Engineer: A binder has to cover greasy patches on a protein while giving the charges and backbone groups it buries new partners in place of water. Here a nanobody faces that problem on a D-alanyl-D-alanine carboxypeptidase family protein from Gammaproteobacteria.

The target sequence: MAKPSPQVLTGQVTTHLVRHNAWHWGQADMLVAFKQMQQAARKEGLNLTICSSFRSFERQQQIWNNKCSGSTPVLNDANRALDTSALTPRQLTAAILRWSALPGASRHHWGTDIDVYDPQLLTPGYRLQLVPAEYQTGGPLYPLACWLNQHMAKFGFYRPYDQYRGGVAQEPWHLSYLPLAGKYQQAFNIDVLDQCLNKSKIAHKAFIRHALPNLWQQYISNIAPLPR

The starting nanobody: QWQLVESGGGLVQAGGSLRLSCTASGFTVSSYAMGWYRQTAGNEREWVAFIERGGSTDYADSVKGRFTISRDNAKNTVYLQMNSLKPEDTAVYYCATFVYAANGDSPVIGYWGQGTPVTVSS

Predicted starting complex, target first:
């Protein structure tokens, strides 16, 4: 299989994707595996549902810039909005990267990674926060999280953000399809990312590119080892 | 308090037409993406049609060319015009709104209506 291009790796094109539904796109083999997992969960009363899948470079750049400008809130570890107006570029970057990828570095660009929930486990009008507490004991999505812990591996899925390691927070909702994501992870490197960022319109570009080796080590490569 | 109320369902002969309405209260339909789903007994709900905040529409393959979703912002109402109806279109039809998760970038289903039954006789 040919190595993915820099444009595929950084979410600039969609040639590697097929449509799942009105909102979501992904790689064909990942979506086949997801539908099989969804069917298995349904037999146990769970409505396993994608809330996020492919995200384009342009969309991630918009999210990044809105968080840097204060148009979109940035949450602290207690899930409350920070006052970002007084933060230095270093402090702001760290606060955003706890929960969000740099544009070009999101695993969602690959079409191999999905965020999942179960809408029937939520009361009508509940605003899903995508925080670990929702998937832990006492949280409404705990039954889904328990099922995923026991069953996702046989469908080829694992969690790249399985625990906090000093970089990205734990993301129990975030699943990755190993047969495809492993190859994309091996092809993705800091030079691909730096060239993508150089051409981008991200806020604080000069600081980010200067700090990129440290940001790579702390947030991009500092994730769960690939399952055996 | 957000509510969606569907109406316009009923009994219709194959080949006929119905227009379903979904009136919202507590929020403005043009501020959110809206959709129609349908469900037969013992089965999962099936996506039918979708209208984005900006007015772009999309449809399931099974209804494309026969159904049209539209919106009247003055009446705070979303419509599903169903033409050339077939017996397999028999279902309870639900209106849904999509909201973003607190992270601001994950659209999820926020609210459902109570449903309006549609029966298409052969």
């Amino acid at each position: 299989m040919a190595k993915p291009s820099p444009q595929v790796l950084t979410g600039q094109v969609t040639t590697h994707l097929v449509r799942h539904n009105a909102w979501h796109w992904g790689q064909a083999d990942m979506l086949v595996a997801f539908k099989q997992m969804q069917q298995a969960a349904r037999k146990e009363g769970l409505n396993l549902t994608i809330c996020s899948s492919f995200r384009s470079f342009e969309r991630q750049q918009q999210i990044w810039n809105n968080k840097c400008s204060g148009s979109t809130p940035v949450l602290n570890d207690a899930n409350r909005a920070l006052d970002t107006s007084a933060l230095t570029p270093r402090q702001l970057t760290a606060a955003i990267l706890r929960w969000s990828a740099l544009p070009g570095a999101s695993r969602h660009h690959w079409g191999t990674d999905i965020d999942v929930y179960d809408p029937q486990l939520l009361t009508p009008g509940y605003r899903l926060q995508l925080v670990p507490a929702e998937y832990q004991t006492g949280g409404p999505l705990y039954p889904l999280a328990c099922w995923l812990n026991q069953h996702m591996a046989k469908f080829g899925f694992y969690r790249p953000y399985d625990q906090y390691r000093g970089g990205v927070a734990q993301e129990p909702w975030h699943l990755s399809y190993l047969p495809l994501a492993g190859k994309y992870q091996q092809a993705f490197n800091i030079d691909v990312l730096d060239q993508c960022l150089n051409k981008s319109k991200i806020a604080h570009k000069a600081f980010i590119r200067h700090a990129l080796p440290n940001l790579w080590q702390q947030y991009i490569s500092n994730i769960a080892p690939l399952p055996r | 308090q957000w509510q969606l109320v569907e109406s316009g369902g009923g009994l219709v002969q194959a080949g006929g037409s119905l227009r379903l309405s979904c009136t919202a209260s507590g929020f403005t339909v043009s501020s959110y993406a809206m959709g129609w789903y349908r469900q037969t007994a013992g089965n999962e709900r099936e996506w039918v049609a979708f209208i984005e905040r900006g007015g772009s529409t999309d449809y399931a393959d099974s209804v494309k060319g026969r159904f049209t979703i539209s919106r009247d912002n003055a009446k705070n109402t979303v419509y599903l015009q169903m033409n050339s109806l077939k017996p397999e279109d028999t279902a309870v039809y639900y209106c849904a709104t999509f909201v973003y998760a607190a992270n601001g970038d994950s659209p999820v289903i926020g609210y459902w209506g109570q449903g309006t039954p549609v029966t298409v006789s052969s």

Analyst: None of these binders has been made or assayed; all structures and outcomes are computed. Numbering is sequential along each chain, with no antibody scheme. Each round edits the best design so far, the parent.

Engineer: In the binder's CDR3, how do Tyr100 to Leu and Pro107 to Phe look for binding?

Analyst: Promising: predicted binding improves, and both edits stay. Tyr100's backbone hydrogen bond to target Arg127 gives way to Leu100 grazing target Thr72. Pro107 rests against target Trp23, whereas Phe107 only brushes target Cys51 and Arg59. Binder Asp105 also leaves target Ile63. These thinner contacts don't explain the gain.

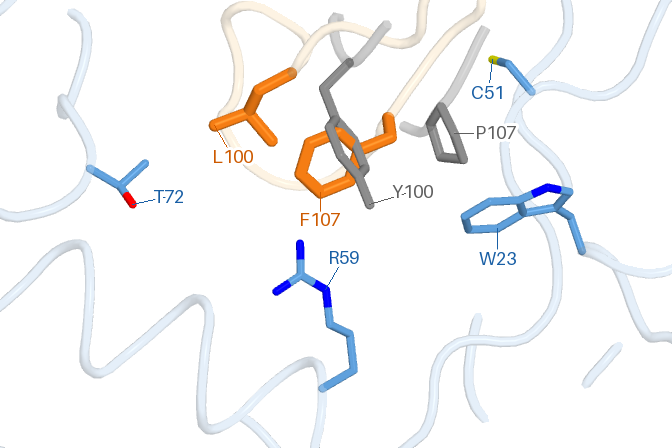
Tyr100 to Leu and Pro107 to Phe, with old side chains gray, new ones orange, and target Trp23, Cys51, Arg59 and Thr72 blue. Here and below, any dashes link polar atoms that lie close in one sampled model; the discussion ignores those that don't recur across predictions.

Engineer: Suppose Gly54 to Asp in CDR2 and Ile109 to Ala in CDR3 were present. Would this be a poorer binder?

Analyst: No, a far better one by prediction, and the new parent. Position 54 has no lasting target contact either way. Ile109 only skims target Tyr117 in the parent, while Ala109 makes a backbone hydrogen bond to it. Binder Gly110 gains a backbone-to-backbone bond with target Leu128, and binder Val99 meets target Arg127. Binder Glu44 loses its salt bridge to target Arg42, and binder Val108 leaves Leu128. A smaller side chain may let the backbone settle closer, though neither edit is isolated.

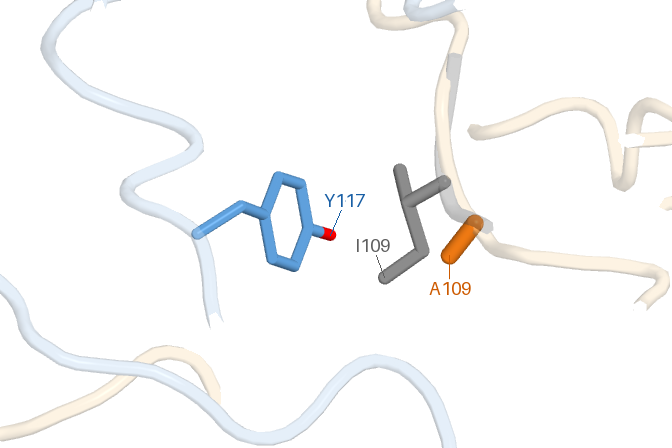
Ile109 to Ala beside target Tyr117.

Engineer: How would Phe107 to Glu and Ala109 to Pro change engagement?

Analyst: They greatly weaken modelled engagement, so the parent stays. Glu107 turns a glancing contact with target Arg59 into a salt bridge, but Pro109 loses the bond to target Tyr117 and the pose shifts. Binder Gly110 loses target Leu128, which binder Val108 regains; binder Trp112 leaves target Pro119; and binder Asp105 trades target Lys67 for Arg55. Proline, rigid and lacking an amide hydrogen, may disrupt the backbone pairing.

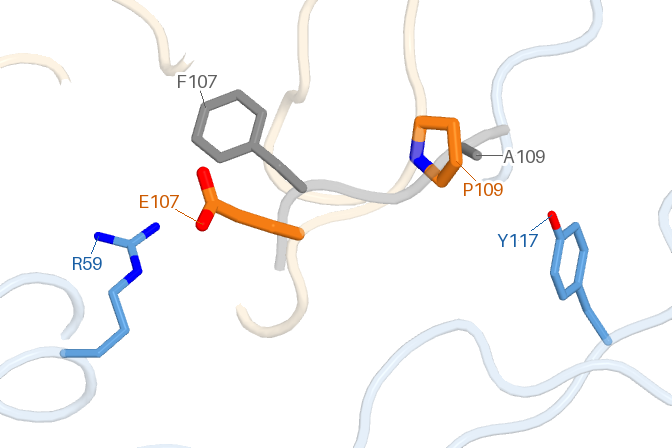
Phe107 to Glu and Ala109 to Pro, with target Arg59 and Tyr117.

Engineer: Is the CDR3 variant with Asn103 to Trp and Tyr111 to Val a stronger binder?

Analyst: No, it's predicted to be far weaker and is dropped. The parent's Asn103 makes a backbone hydrogen bond to target Lys67 and lies against target Trp99, while its Tyr111 covers target Gly125, Tyr126 and Arg127. The variant can't be placed reliably, so crowding by tryptophan and lost coverage with valine are only inferences.

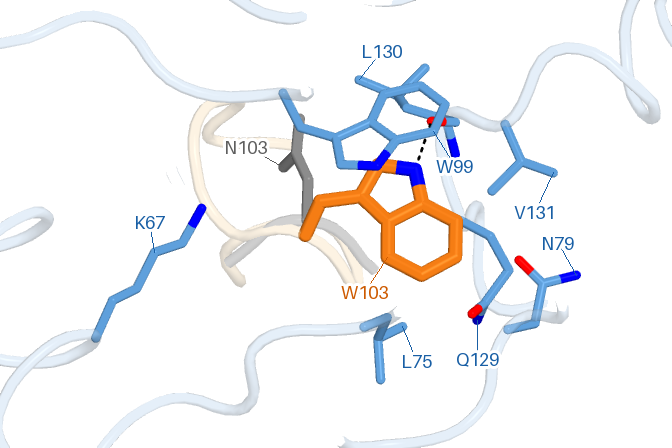
Asn103 to Trp, with target residues including Lys67, Leu75 and Trp99.

Engineer: Which direction does affinity move with Asp54 to Ser and, in CDR3, Ala101 to Val?

Analyst: Upward, as computed, and both edits carry forward. Position 54 still has no steady partner. Ala101 touches target Leu130 alone, while Val101 also reaches target Gln129, and binder Asn103 gains a hydrogen bond to target Trp99's backbone. Valine's extra methyl groups plausibly fill space there, although the gain belongs to the pair.

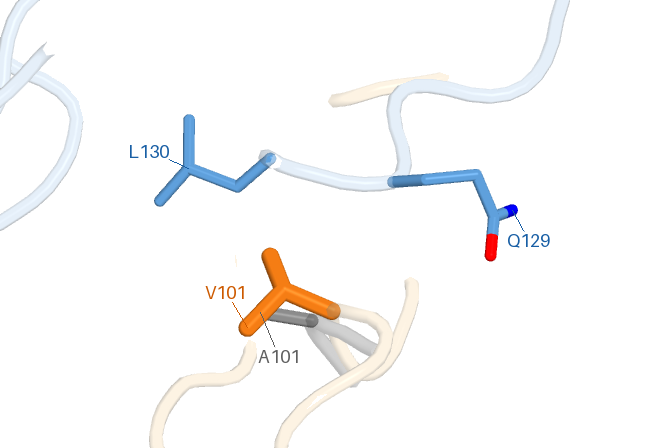
Ala101 to Val beside target Gln129 and Leu130.

Engineer: How do Phe107 to Leu and Gly110 to Asp look?

Analyst: Poor; predicted binding deteriorates sharply, and the parent stands. Phe107 merely brushes target Arg59, but Gly110 pairs with target Leu128's backbone. No dependable pose emerges for the variant. Such a close backbone approach may leave no room for a carboxylate.

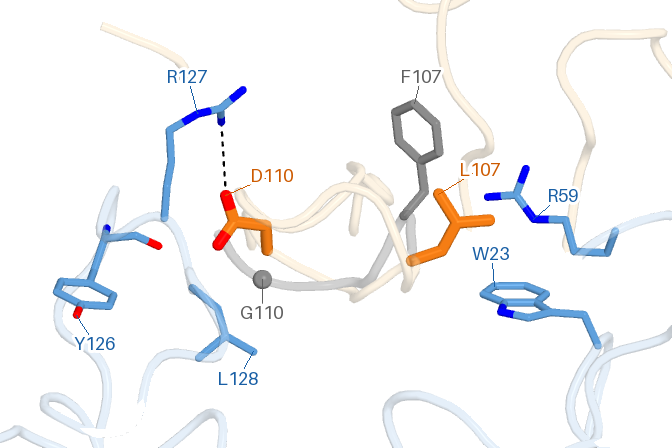
Gly110 to Asp and Phe107 to Leu, with target Trp23, Arg59, Tyr126, Arg127 and Leu128.

Engineer: Suppose Val101 to Tyr and Asn103 to Tyr were present. Would the binder be poorer?

Analyst: Yes, much poorer in prediction, so neither is kept. Val101 fits against target Gln129 and Leu130, and Asn103 sits among target Lys67, Leu75 and Trp99. Two aromatic rings may overfill these spaces, but the variant's contacts are uncertain.

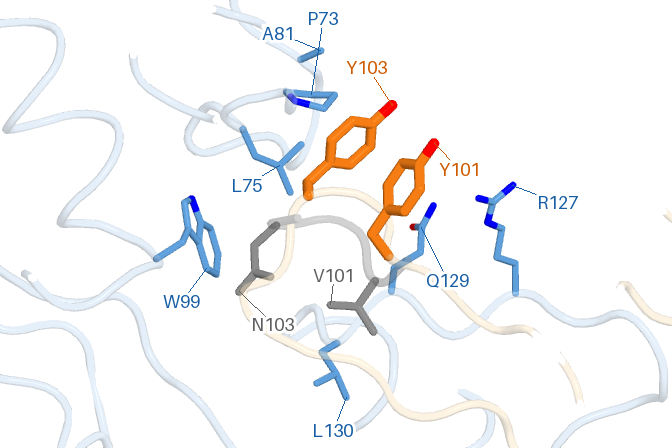
Asn103 to Tyr and Val101 to Tyr, with target residues including Leu75, Trp99, Gln129 and Leu130.

Engineer: How would Ala102 to Phe and Ala109 to Glu change engagement?

Analyst: They severely weaken predicted engagement and are discarded. Ala102 nestles against target Gln129 and pairs with its backbone; Ala109 bonds to target Tyr117. Larger side chains might obstruct both bonds, though there is no trustworthy pose to show it.

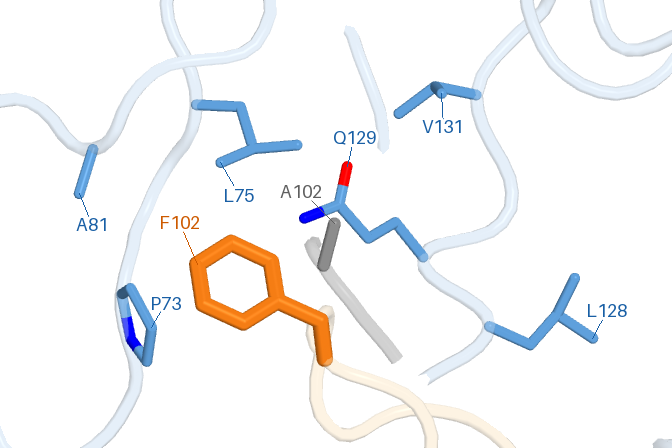
Ala102 to Phe, with target residues including Leu75, Gln129 and Val131.

Engineer: Is the variant with Val101 to Ala and Asn103 to Ser stronger?

Analyst: No, it's expected to be weaker, so the parent remains. Ala101 keeps target Leu130 but loses Gln129. Ser103 keeps the bond to target Lys67 and still touches target Trp99, but loses target Leu75 and the bond to Trp99's backbone. Binder Asp105 gains packing against target Ser100, apparently too little to offset the shorter side chains' reduced reach.

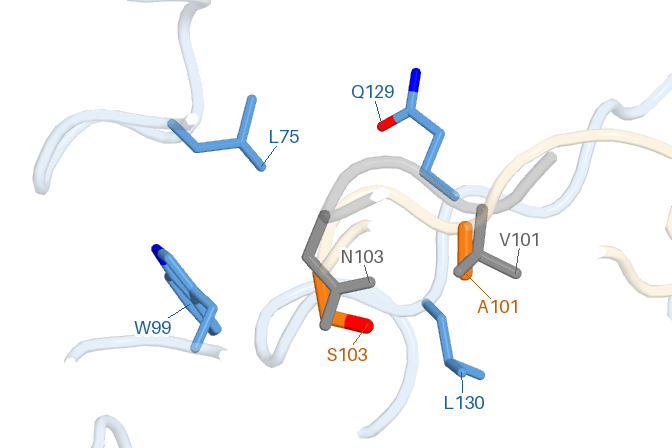
Asn103 to Ser and Val101 to Ala, with target Leu75, Trp99, Gln129 and Leu130.

Engineer: Which way does affinity move with Asp105 to Val and Tyr111 to Phe?

Analyst: Steeply downward in prediction, and neither stays. Asp105 forms a salt bridge with target Lys67 and a hydrogen bond to target Ser100, which valine's side chain cannot do. Phe111 keeps the ring that covers target Gly125 through Arg127 but lacks the hydroxyl. I suspect the lost charge, but the pose is unresolved and this round can't separate the edits.

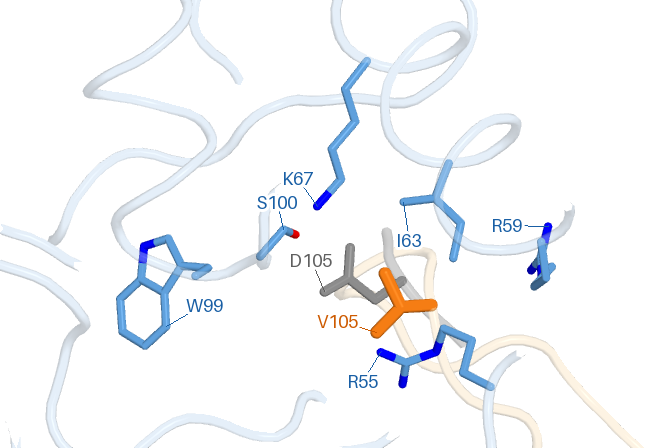
Asp105 to Val, with target residues including Arg55, Lys67 and Ser100.

Engineer: How do Ala109 to Gly and Tyr111 to Leu look?

Analyst: Poor; computed binding falls a long way, and the parent holds. Glycine could loosen the backbone that bonds to target Tyr117, and leucine lacks tyrosine's flat face for target Gly125 through Arg127. Without a reliable placement, both ideas are tentative.

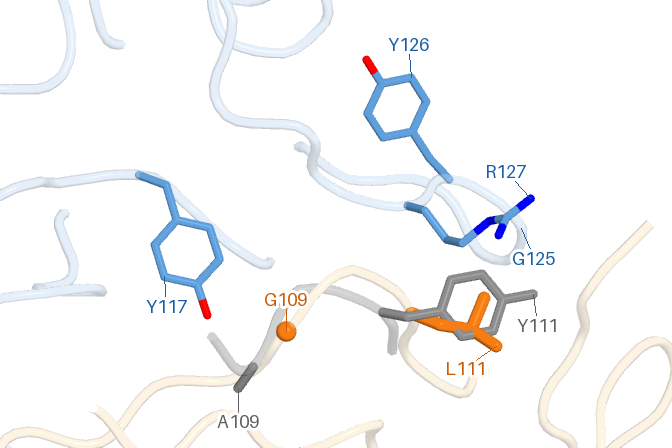
Tyr111 to Leu and Ala109 to Gly laid onto the parent's pose, with target Tyr117, Gly125, Tyr126 and Arg127.

Engineer: Suppose Ala102 to Met and Phe107 to Asp were present. Would that make a poorer binder?

Analyst: Yes, a far poorer one as modelled, and it is set aside. Its contacts can't be assigned. Methionine, like phenylalanine, may be too large where Ala102 meets target Gln129. Phe107 grazes target Arg59, yet offering that arginine an acid again fails to rescue a pair.

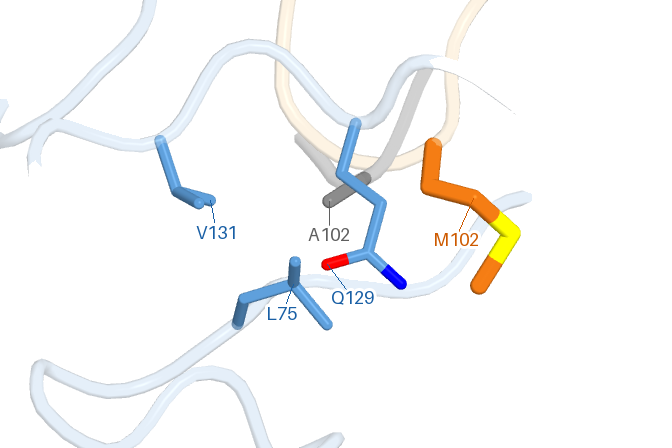
Ala102 to Met, with target Leu75, Gln129 and Val131.

Engineer: How would Gly110 to Val and Tyr111 to Val change engagement?

Analyst: They weaken predicted engagement drastically, leaving the parent in place. No credible pose results. Branching at 110 may hinder glycine's former pairing with target Leu128, while Val111 offers less surface than tyrosine to target Gly125 through Arg127.

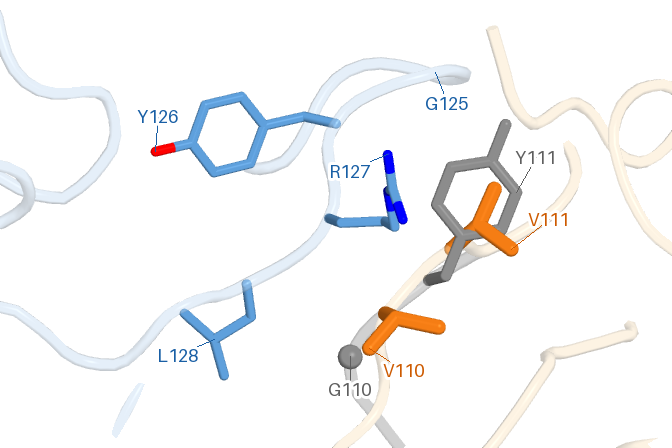
Gly110 to Val and Tyr111 to Val laid onto the parent's pose, with target Gly125 through Leu128.

Engineer: Is the CDR2 variant with Ser54 to Asp and Ser56 to Thr stronger?

Analyst: No, it's predicted to bind about as well, and the parent is retained. Neither position holds a target contact before or after, which probably explains the indifference.

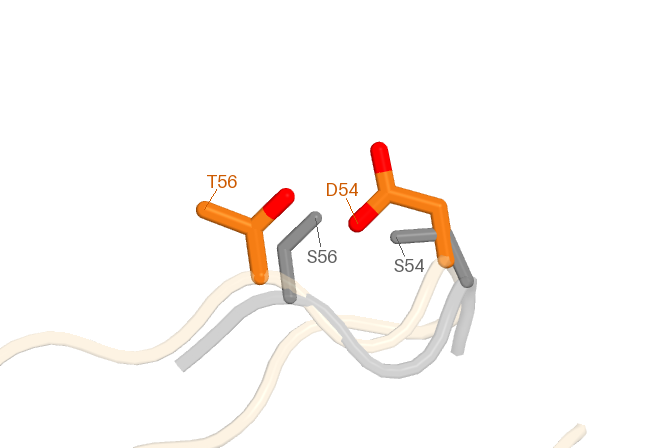
Ser54 to Asp and Ser56 to Thr, with no target residue near enough to draw.

Engineer: Which design is best overall?

Analyst: The one carrying Ser54, Leu100, Val101, Phe107 and Ala109. Its predicted binding is far better than the start's, with a confidently modelled interface.

Its sequence: QWQLVESGGGLVQAGGSLRLSCTASGFTVSSYAMGWYRQTAGNEREWVAFIERSGSTDYADSVKGRFTISRDNAKNTVYLQMNSLKPEDTAVYYCATFVLVANGDSFVAGYWGQGTPVTVSS

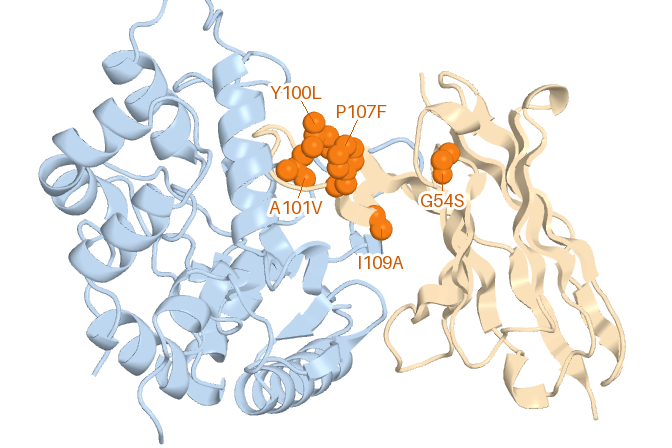
The final complex, with target pale blue, binder pale orange and side chains that differ from the start as orange spheres.

Engineer: What does this target want from a binder?

Analyst: The predictions favor a CDR3 that brings its backbone close, with small Ala102, Ala109 and Gly110 bonding to target Gln129, Tyr117 and Leu128, respectively. They favor compact, hydrophobic Val101 against target Gln129 and Leu130, polar Asn103 beside target Trp99, acidic Asp105 at target Lys67, and aromatic Tyr111 across target Gly125 through Arg127. Outside that loop, binder Trp47 and Phe50 cover target Trp23.

They disfavor bulky replacements at binder positions 101 to 103, shrinking 101 and 103 together, and replacing Asp105, Ala109, Gly110 or Tyr111. Pairs that replace Phe107 also fare badly, despite its scant contact. Because every edit comes paired, each single-position preference remains an inference.